The target was a dynein light chain from Ochrophyta.

Target sequence: MNEDLPPISEKEMRKLMSKALIKHTDMPQEMATETLEVITMAVDKFLNNKNYEAASLLIKNTLDKKFGLTWHCAVGEGFGFDVTCQNRYLIYVFYGNVGVVCYKC

Starting nanobody, numbered sequentially rather than by an antibody scheme: EVQLVESGGGLVQPGGSLTLSCAASGFSIRFRVMAWYRQAPGKKRELVAGINNLLDTVYMDSVKGRFTISRDNAKNSVYLQMNSLRAEDTAVYYCATIINPFSNLLGLRLEYLWGQGTLVTVSS

Predicted complex (target, then binder):
């Protein structure tokens, strides 16, 4: 059940929100939003044992289903990358100290 | 299945203390902002306390110095220690988190995952 929250409550929550960082994306906003939800769910699921390979597979498979083949994903702490792929299908974020890059080729 | 489950509510006398617990399942709270909200009858649901992954906290003015929010990432749980309770603290208390932690950066409305709530009654 949706509830309207006082504006002060929302302002205080925004101050606390983690220092998540969208380093770079060329995705349309709705695609970026959906992709970030997938990224968050997958990382949260596998973070305790740092099974980043399982997280990347979950992200890739979900994006393949949502947005068509073929997605590639890297998840880890401390990597660099360079890719050339389809325009409007790239996102690179930090969630906590975990970097995630997703792109479609 | 993701969910938040509150516990620890009950009847307590004014001046008393109570500890609320919130257990998360299906996801890790480690990088998340976690919060307690409350809703008294006929009133809007309001933020009581919040805590982020860096342990920064906020509290509503009326509970500062009396309530303490804490987290235990190993137990995937958040707590609210309530001391010096008053009749005005009577409410259903809800554990909450923001579904998409990137919502603020994206300029989106905050969407919440809520628990079912636990009733706290402060009465003689």
């Amino acid at each position: 059940m949706n509830e309207d929250l006082p504006p002060i409550s929302e302002k205080e929550m925004r101050k606390l929100m983690s220092k998540a960082l969208i380093k770079h994306t060329d995705m349309p906003q709705e695609m970026a939003t959906e992709t970030l939800e997938v990224i968050t769910m997958a990382v949260d699921k596998f973070l305790n044992n740092k099974n980043y390979e399982a997280a990347s597979l979950l992200i890739k498979n979900t994006l393949d289903k949502k947005f068509g083949l073929t997605w590639h994903c890297a998840v880890g702490e401390g990597f660099g990358f360079d890719v050339t792929c389809q325009n409007r299908y790239l996102i690179y974020v930090f969630y906590g100290n975990v970097g995630v890059v997703c792109y479609k080729c | 299945e993701v969910q938040l489950v509150e516990s620890g509510g009950g009847l307590v006398q004014p001046g008393g203390s109570l500890t609320l617990s919130c257990a998360a399942s299906g996801f890790s709270i480690r990088f998340r902002v976690m919060a307690w909200y409350r809703q008294a009858p006929g009133k809007k649901r309001e933020l009581v306390a919040g805590i982020n992954n860096l342990l920064d906290t906020v509290y509503m003015d009326s509970v500062k110095g009396r309530f303490t929010i804490s987290r235990d990432n190993a137990k995937n749980s958040v707590y609210l220690q309530m001391n010096s309770l008053r009749a005005e603290d009577t409410a259903v208390y809800y554990c909450a988190t923001i579904i998409n932690p990137f919502s603020n950066l994206l300029g989106l409305r905050l969407e919440y995952l809520w628990g079912q709530g636990t009733l706290v009654t402060v009465s003689s």

All structures and binding effects described here were computed, and would need confirmation by experiment.

Step 1 combined V58M in CDR2 with I98W in CDR3, and the predicted verdict was a severely impaired binder. Val58 had rested against target Leu16, and Ile98 against target Met13 and Met17, but the variant could not be placed reliably. Tryptophan may have been too bulky for the methionine patch, although neither mutation was tested alone.

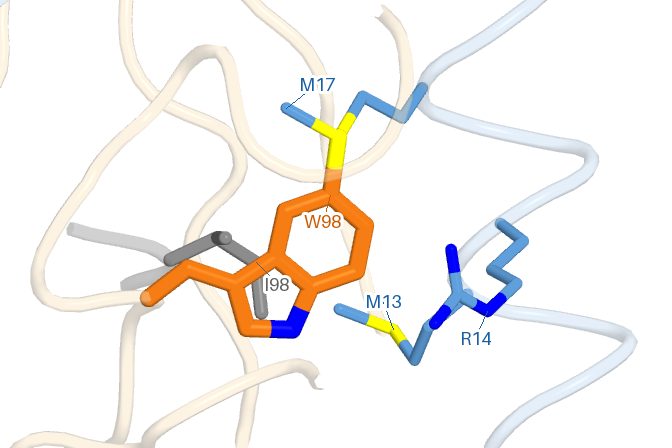
I98W beside target Met13, Arg14 and Met17, with the old side chain in gray, the new one in orange and target residues in blue. The close-ups each come from a single predicted structure, whose polar contacts are dashed; only those that persist from model to model count as bonds in the text.

Under N104A in CDR3, at step 2, predicted affinity held steady. Alanine gave up a hydrogen bond to target Arg14 but still lay against that residue and Met17, suggesting that the bond was dispensable. The starting sequence remained the working design.

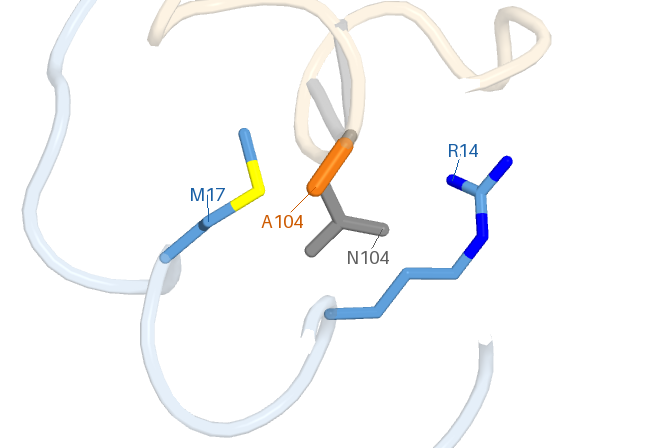
N104A beside target Arg14 and Met17.

When R32I was made in CDR1 at step 3, binding was predicted to be far poorer. Arg32 had formed a salt bridge with target Asp44, which isoleucine cannot do. Losing this charge pair probably explained why no dependable binding mode emerged.

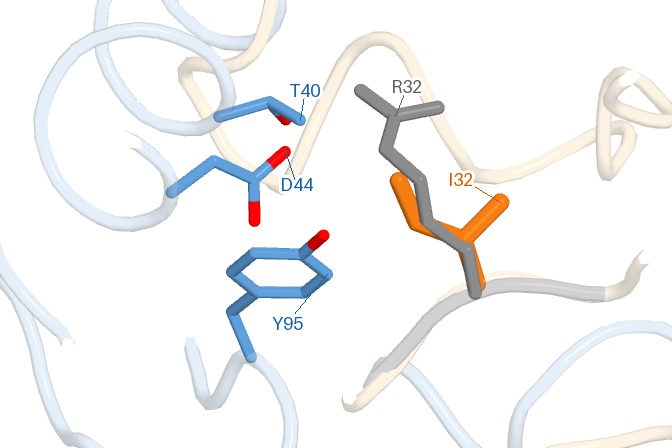
R32I laid onto the earlier design's pose, with target Thr40, Asp44 and Tyr95.

With N104A and L108I in CDR3, at step 4, the modelled binder appeared to hold the target more tightly. Ala104 behaved as before, and Ile108 preserved the backbone hydrogen bond from position 108 to target Arg14. Binder Phe102 gained contact with target Thr40, and binder Val58 reached target Glu12, as it had in step 2. Since N104A alone had been neutral, the gain seemed to require L108I, though the unchanged contact at that position did not explain it. Both mutations were carried forward.

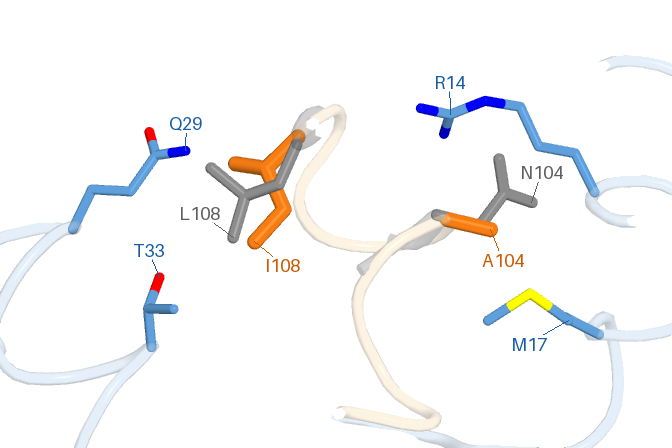
N104A and L108I with target Arg14, Met17, Gln29 and Thr33.

In the L54E variant of step 5, computed binding was stronger than in the working design. There, Leu54 in CDR2 had lacked a consistent partner, whereas glutamate lay against target Lys19 and formed a salt bridge with it. An acid presumably suited this positively charged neighbor better than a hydrocarbon did, and L54E was retained.

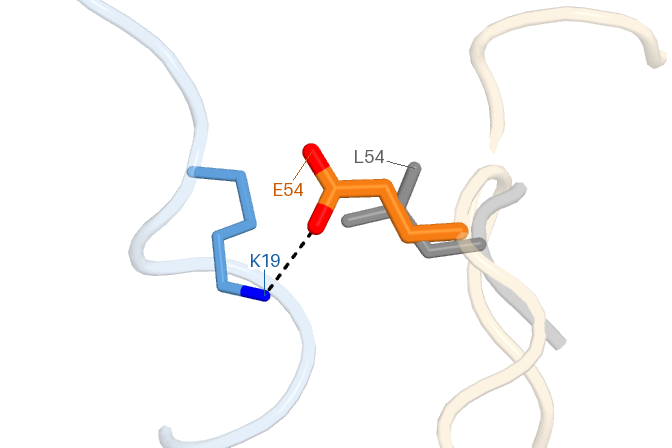
L54E beside target Lys19.

Carrying G107E in CDR3, at step 6, the binder was predicted to bind worse than the working design. Gly107 had made no persistent contact, and glutamate only grazed target Arg14. Binder Ile108 gained contact with target Thr33, while binder Glu54 lost its packing against target Lys19. The loop may have needed glycine's backbone freedom, and the mutation was dropped.

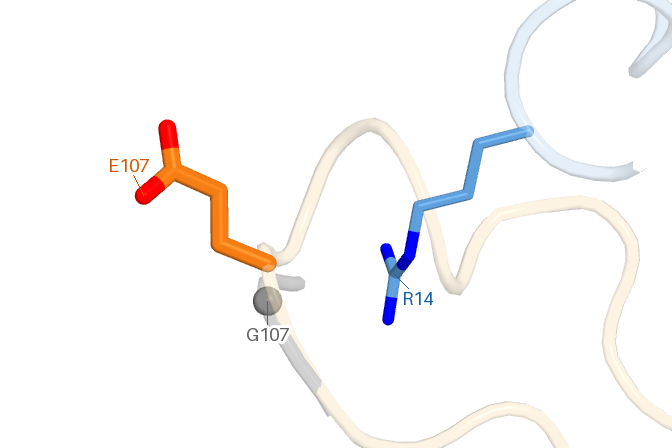
G107E beside target Arg14.

Step 7 paired R109K with Y112R in CDR3, and the computed verdict was an equivalent binder. Position 109 shifted its contact from target Asn2 to Glu3. Arg112 maintained tyrosine's packing against target Leu5 and added a salt bridge to Glu10. The new charge pair brought the variant no net benefit, perhaps because shedding water offset the attraction, and neither mutation was kept.

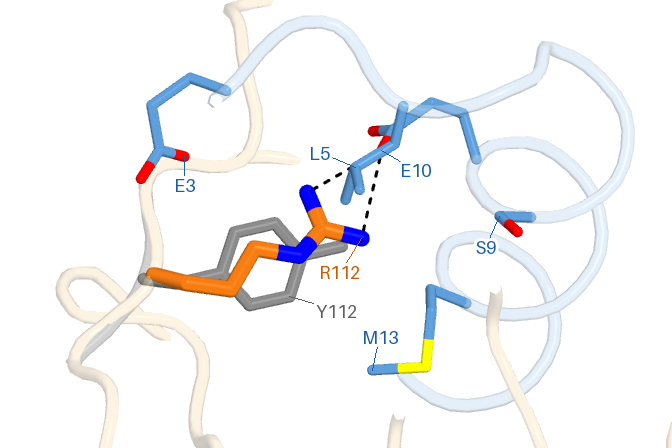
Y112R with target Glu3, Leu5, Ser9, Glu10 and Met13.

Under V33E in CDR1, at step 8, predicted affinity went up. Valine had sat against target Met13, Leu16 and Met17. Glutamate kept the latter two contacts and hydrogen-bonded to both the backbone and side chain of target Ser18. Its carbon stem apparently served the hydrophobic patch while its carboxylate reached the polar edge. Elsewhere, binder Lys44 met target Pro6, and binder Leu105 left target Ala20 and Leu21. V33E joined the working design.

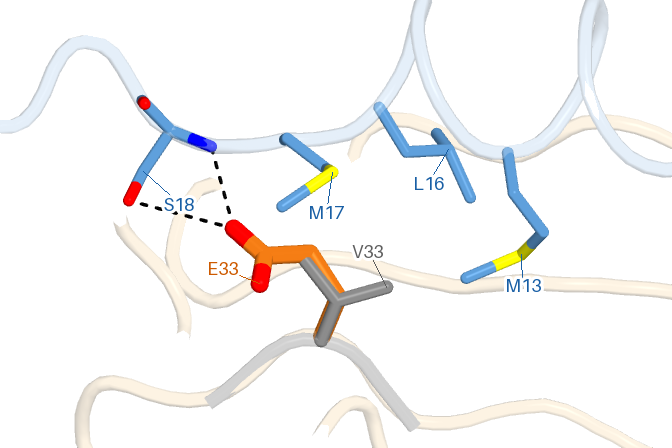
V33E with target Met13, Leu16, Met17 and Ser18.

When N100V was made in CDR3 at step 9, expected binding became much poorer. Asn100 had hydrogen-bonded to the backbone of target Thr33 and leaned on Glu37, and the variant yielded no convincing complex. Valine's branched, nonpolar side chain could not supply that bond to the target helix, which was a plausible cause.

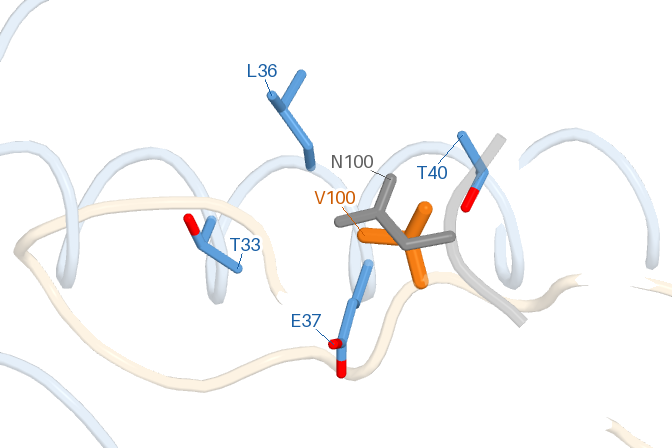
N100V laid onto the earlier design's pose, with target Thr33, Leu36, Glu37 and Thr40.

With S103A and E111D in CDR3, at step 10, the modelled binder appeared to bind about as tightly as before. Both before and after, position 103 only brushed target Arg14 and Met17, and position 111 target Asn2, so these conservative mutations probably had little to disturb. Binder Leu105 regained target Ala20 and Leu21, while binder Lys44 lost target Pro6. The pair was not adopted.

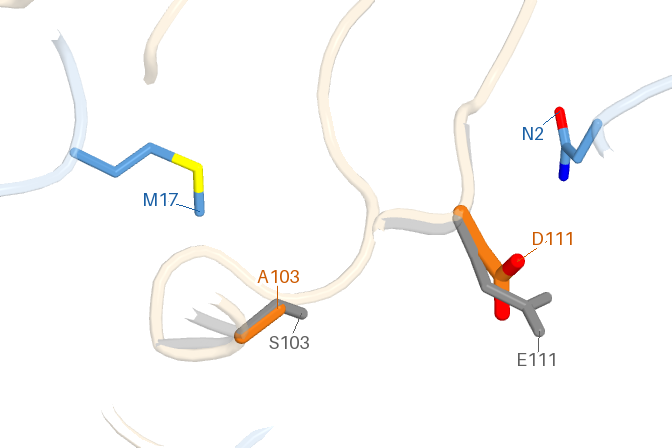
S103A and E111D with target Asn2 and Met17.

In the R30H variant of step 11, predicted binding was about as strong as in the working design. Histidine rested against target Leu47 just as arginine had, suggesting that this CDR1 contact did not depend on a full positive charge. Arg30 stayed in place.

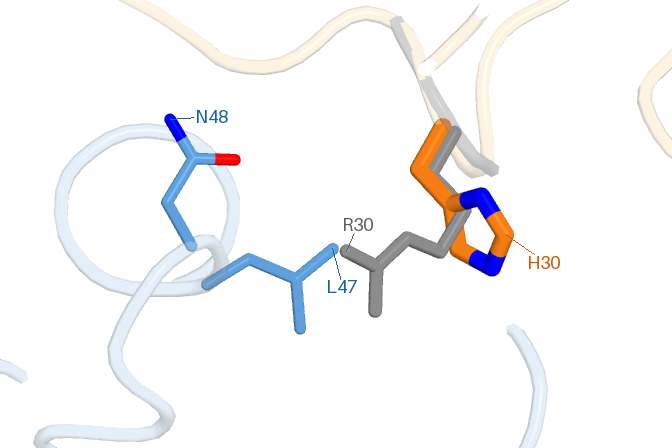
R30H beside target Leu47 and Asn48.

Carrying R32M in CDR1, at step 12, the binder was computed to bind far worse than the working design. Methionine could not reproduce the salt bridge to target Asp44, and the variant found no reliable orientation. As a long, flexible side chain had fared like the branched isoleucine, charge seemed to be the missing property.

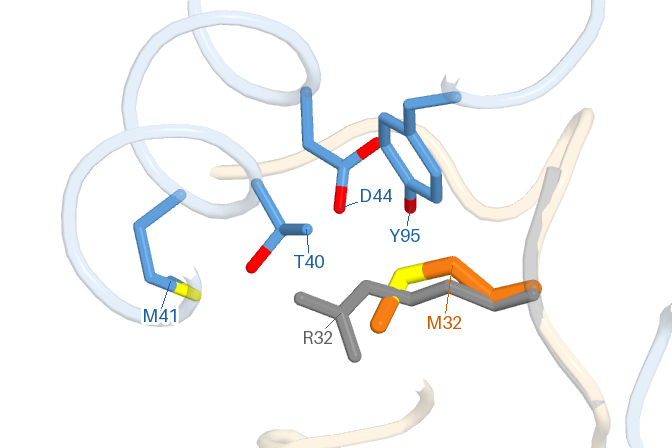
R32M laid onto the earlier design's pose, with target Thr40, Met41, Asp44 and Tyr95.

Step 13 introduced I51V in CDR2, and the predicted verdict was a comparable binder. Both side chains made only glancing contact with target Leu16, so removing one carbon probably mattered little. The working design was unchanged.

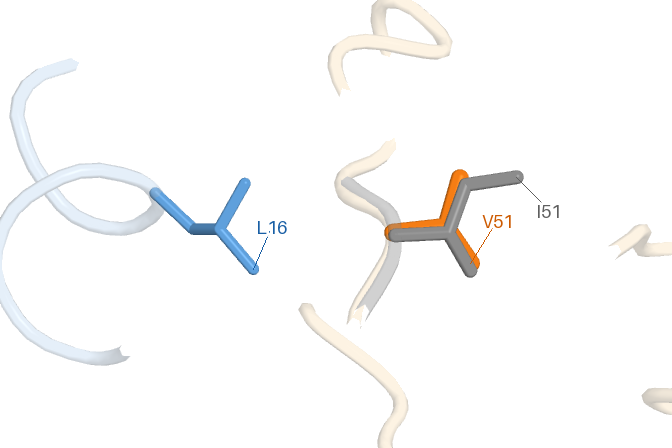
I51V beside target Leu16.

Under N100G and L105I in CDR3, at step 14, predicted affinity fell sharply. Asn100 had engaged target Thr33 and Glu37, and Leu105 had lain against target Ile22, but the variant's contacts could not be assigned with confidence. Loss of the asparagine hydrogen bond would fit step 9, although a contribution from L105I could not be excluded.

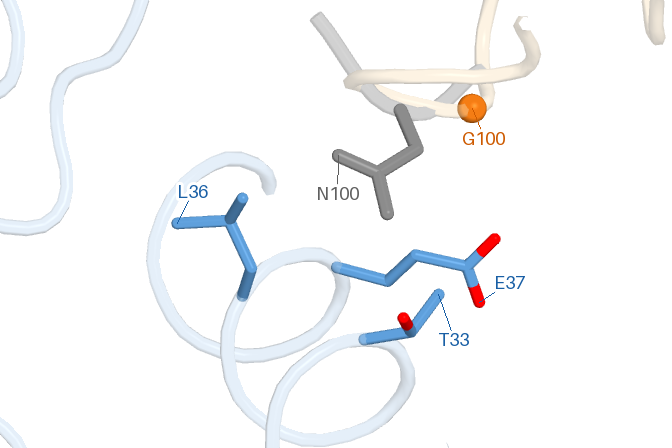
N100G with target Thr33, Leu36 and Glu37.

When A104V and R109P were made in CDR3 at step 15, binding was expected to be poorer. Val104 added target Arg14 to alanine's contact with Met17. Pro109 skimmed target Glu10 and Arg14, where arginine had skimmed only the latter. Binder Leu105 also reached target Leu21, and binder Leu110 gained a backbone hydrogen bond to target Glu10. These added contacts did not explain the decline, which may have reflected loop strain from either mutation. Both were discarded.

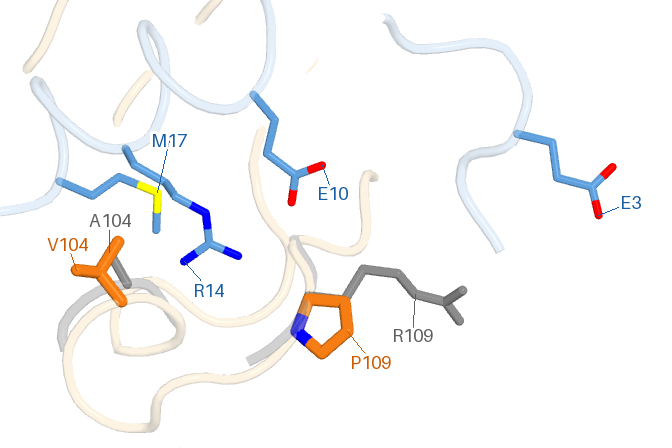
A104V and R109P with target Glu3, Glu10, Arg14 and Met17.

With Y112N in CDR3, at step 16, the modelled binder appeared to bind far less tightly. Tyr112 had covered target Leu5, and the variant gave no well-defined complex. Arginine had preserved that contact in step 7, so the short, polar asparagine probably lacked the reach and nonpolar surface of the two longer residues.

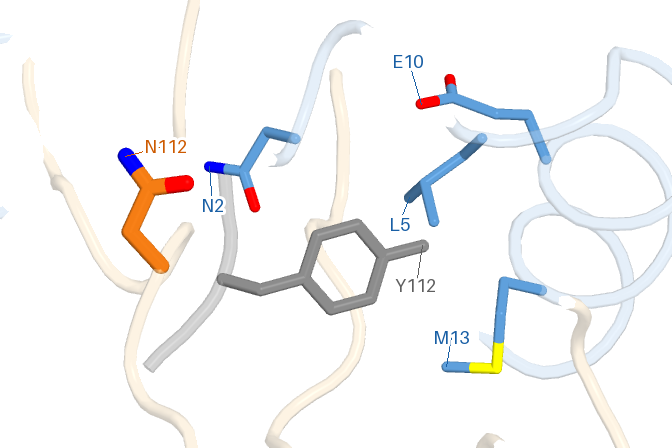
Y112N laid onto the earlier design's pose, with target Asn2, Leu5, Glu10 and Met13.

The best design overall was that of step 8, which carried V33E, L54E, N104A and L108I. It was predicted to bind far better than the starting nanobody, through a confidently modelled interface.

Final sequence: EVQLVESGGGLVQPGGSLTLSCAASGFSIRFREMAWYRQAPGKKRELVAGINNELDTVYMDSVKGRFTISRDNAKNSVYLQMNSLRAEDTAVYYCATIINPFSALLGIRLEYLWGQGTLVTVSS

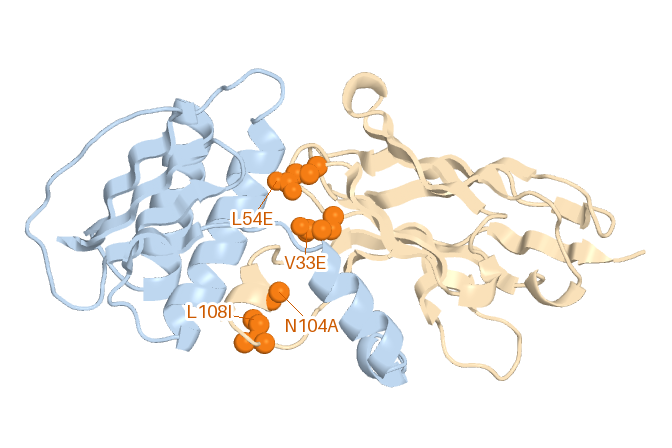
The final complex, with the target in pale blue, the binder in pale orange and side chains that differ from the start as orange spheres.

Taken together, the predictions favored a binder that covered the target's hydrophobic patches and supplied a few well-placed polar groups. Binder Phe31 and Phe102 occupied the surface around target Tyr95, Ile98 met target Met13 and Met17, and Tyr37 and Trp114 lay against target Leu5, although none of these was mutated alone. The steps supported arginine at binder position 32 for target Asp44, a hydrogen-bonding asparagine at 100 for the backbone of target Thr33, and a side chain at 112 long enough to cover target Leu5.

Predicted gains came from glutamate at binder position 33 facing target Ser18, isoleucine at 108 alongside alanine at 104, and glutamate at 54, although its salt bridge to target Lys19 did not persist in the final model. Binder positions 30, 51, 103 and 111 tolerated the modest mutations tried. The predictions disfavored nonpolar replacements at 32 or 100, asparagine at 112, glutamate in place of Gly107, and the pairs V58M with I98W and A104V with R109P.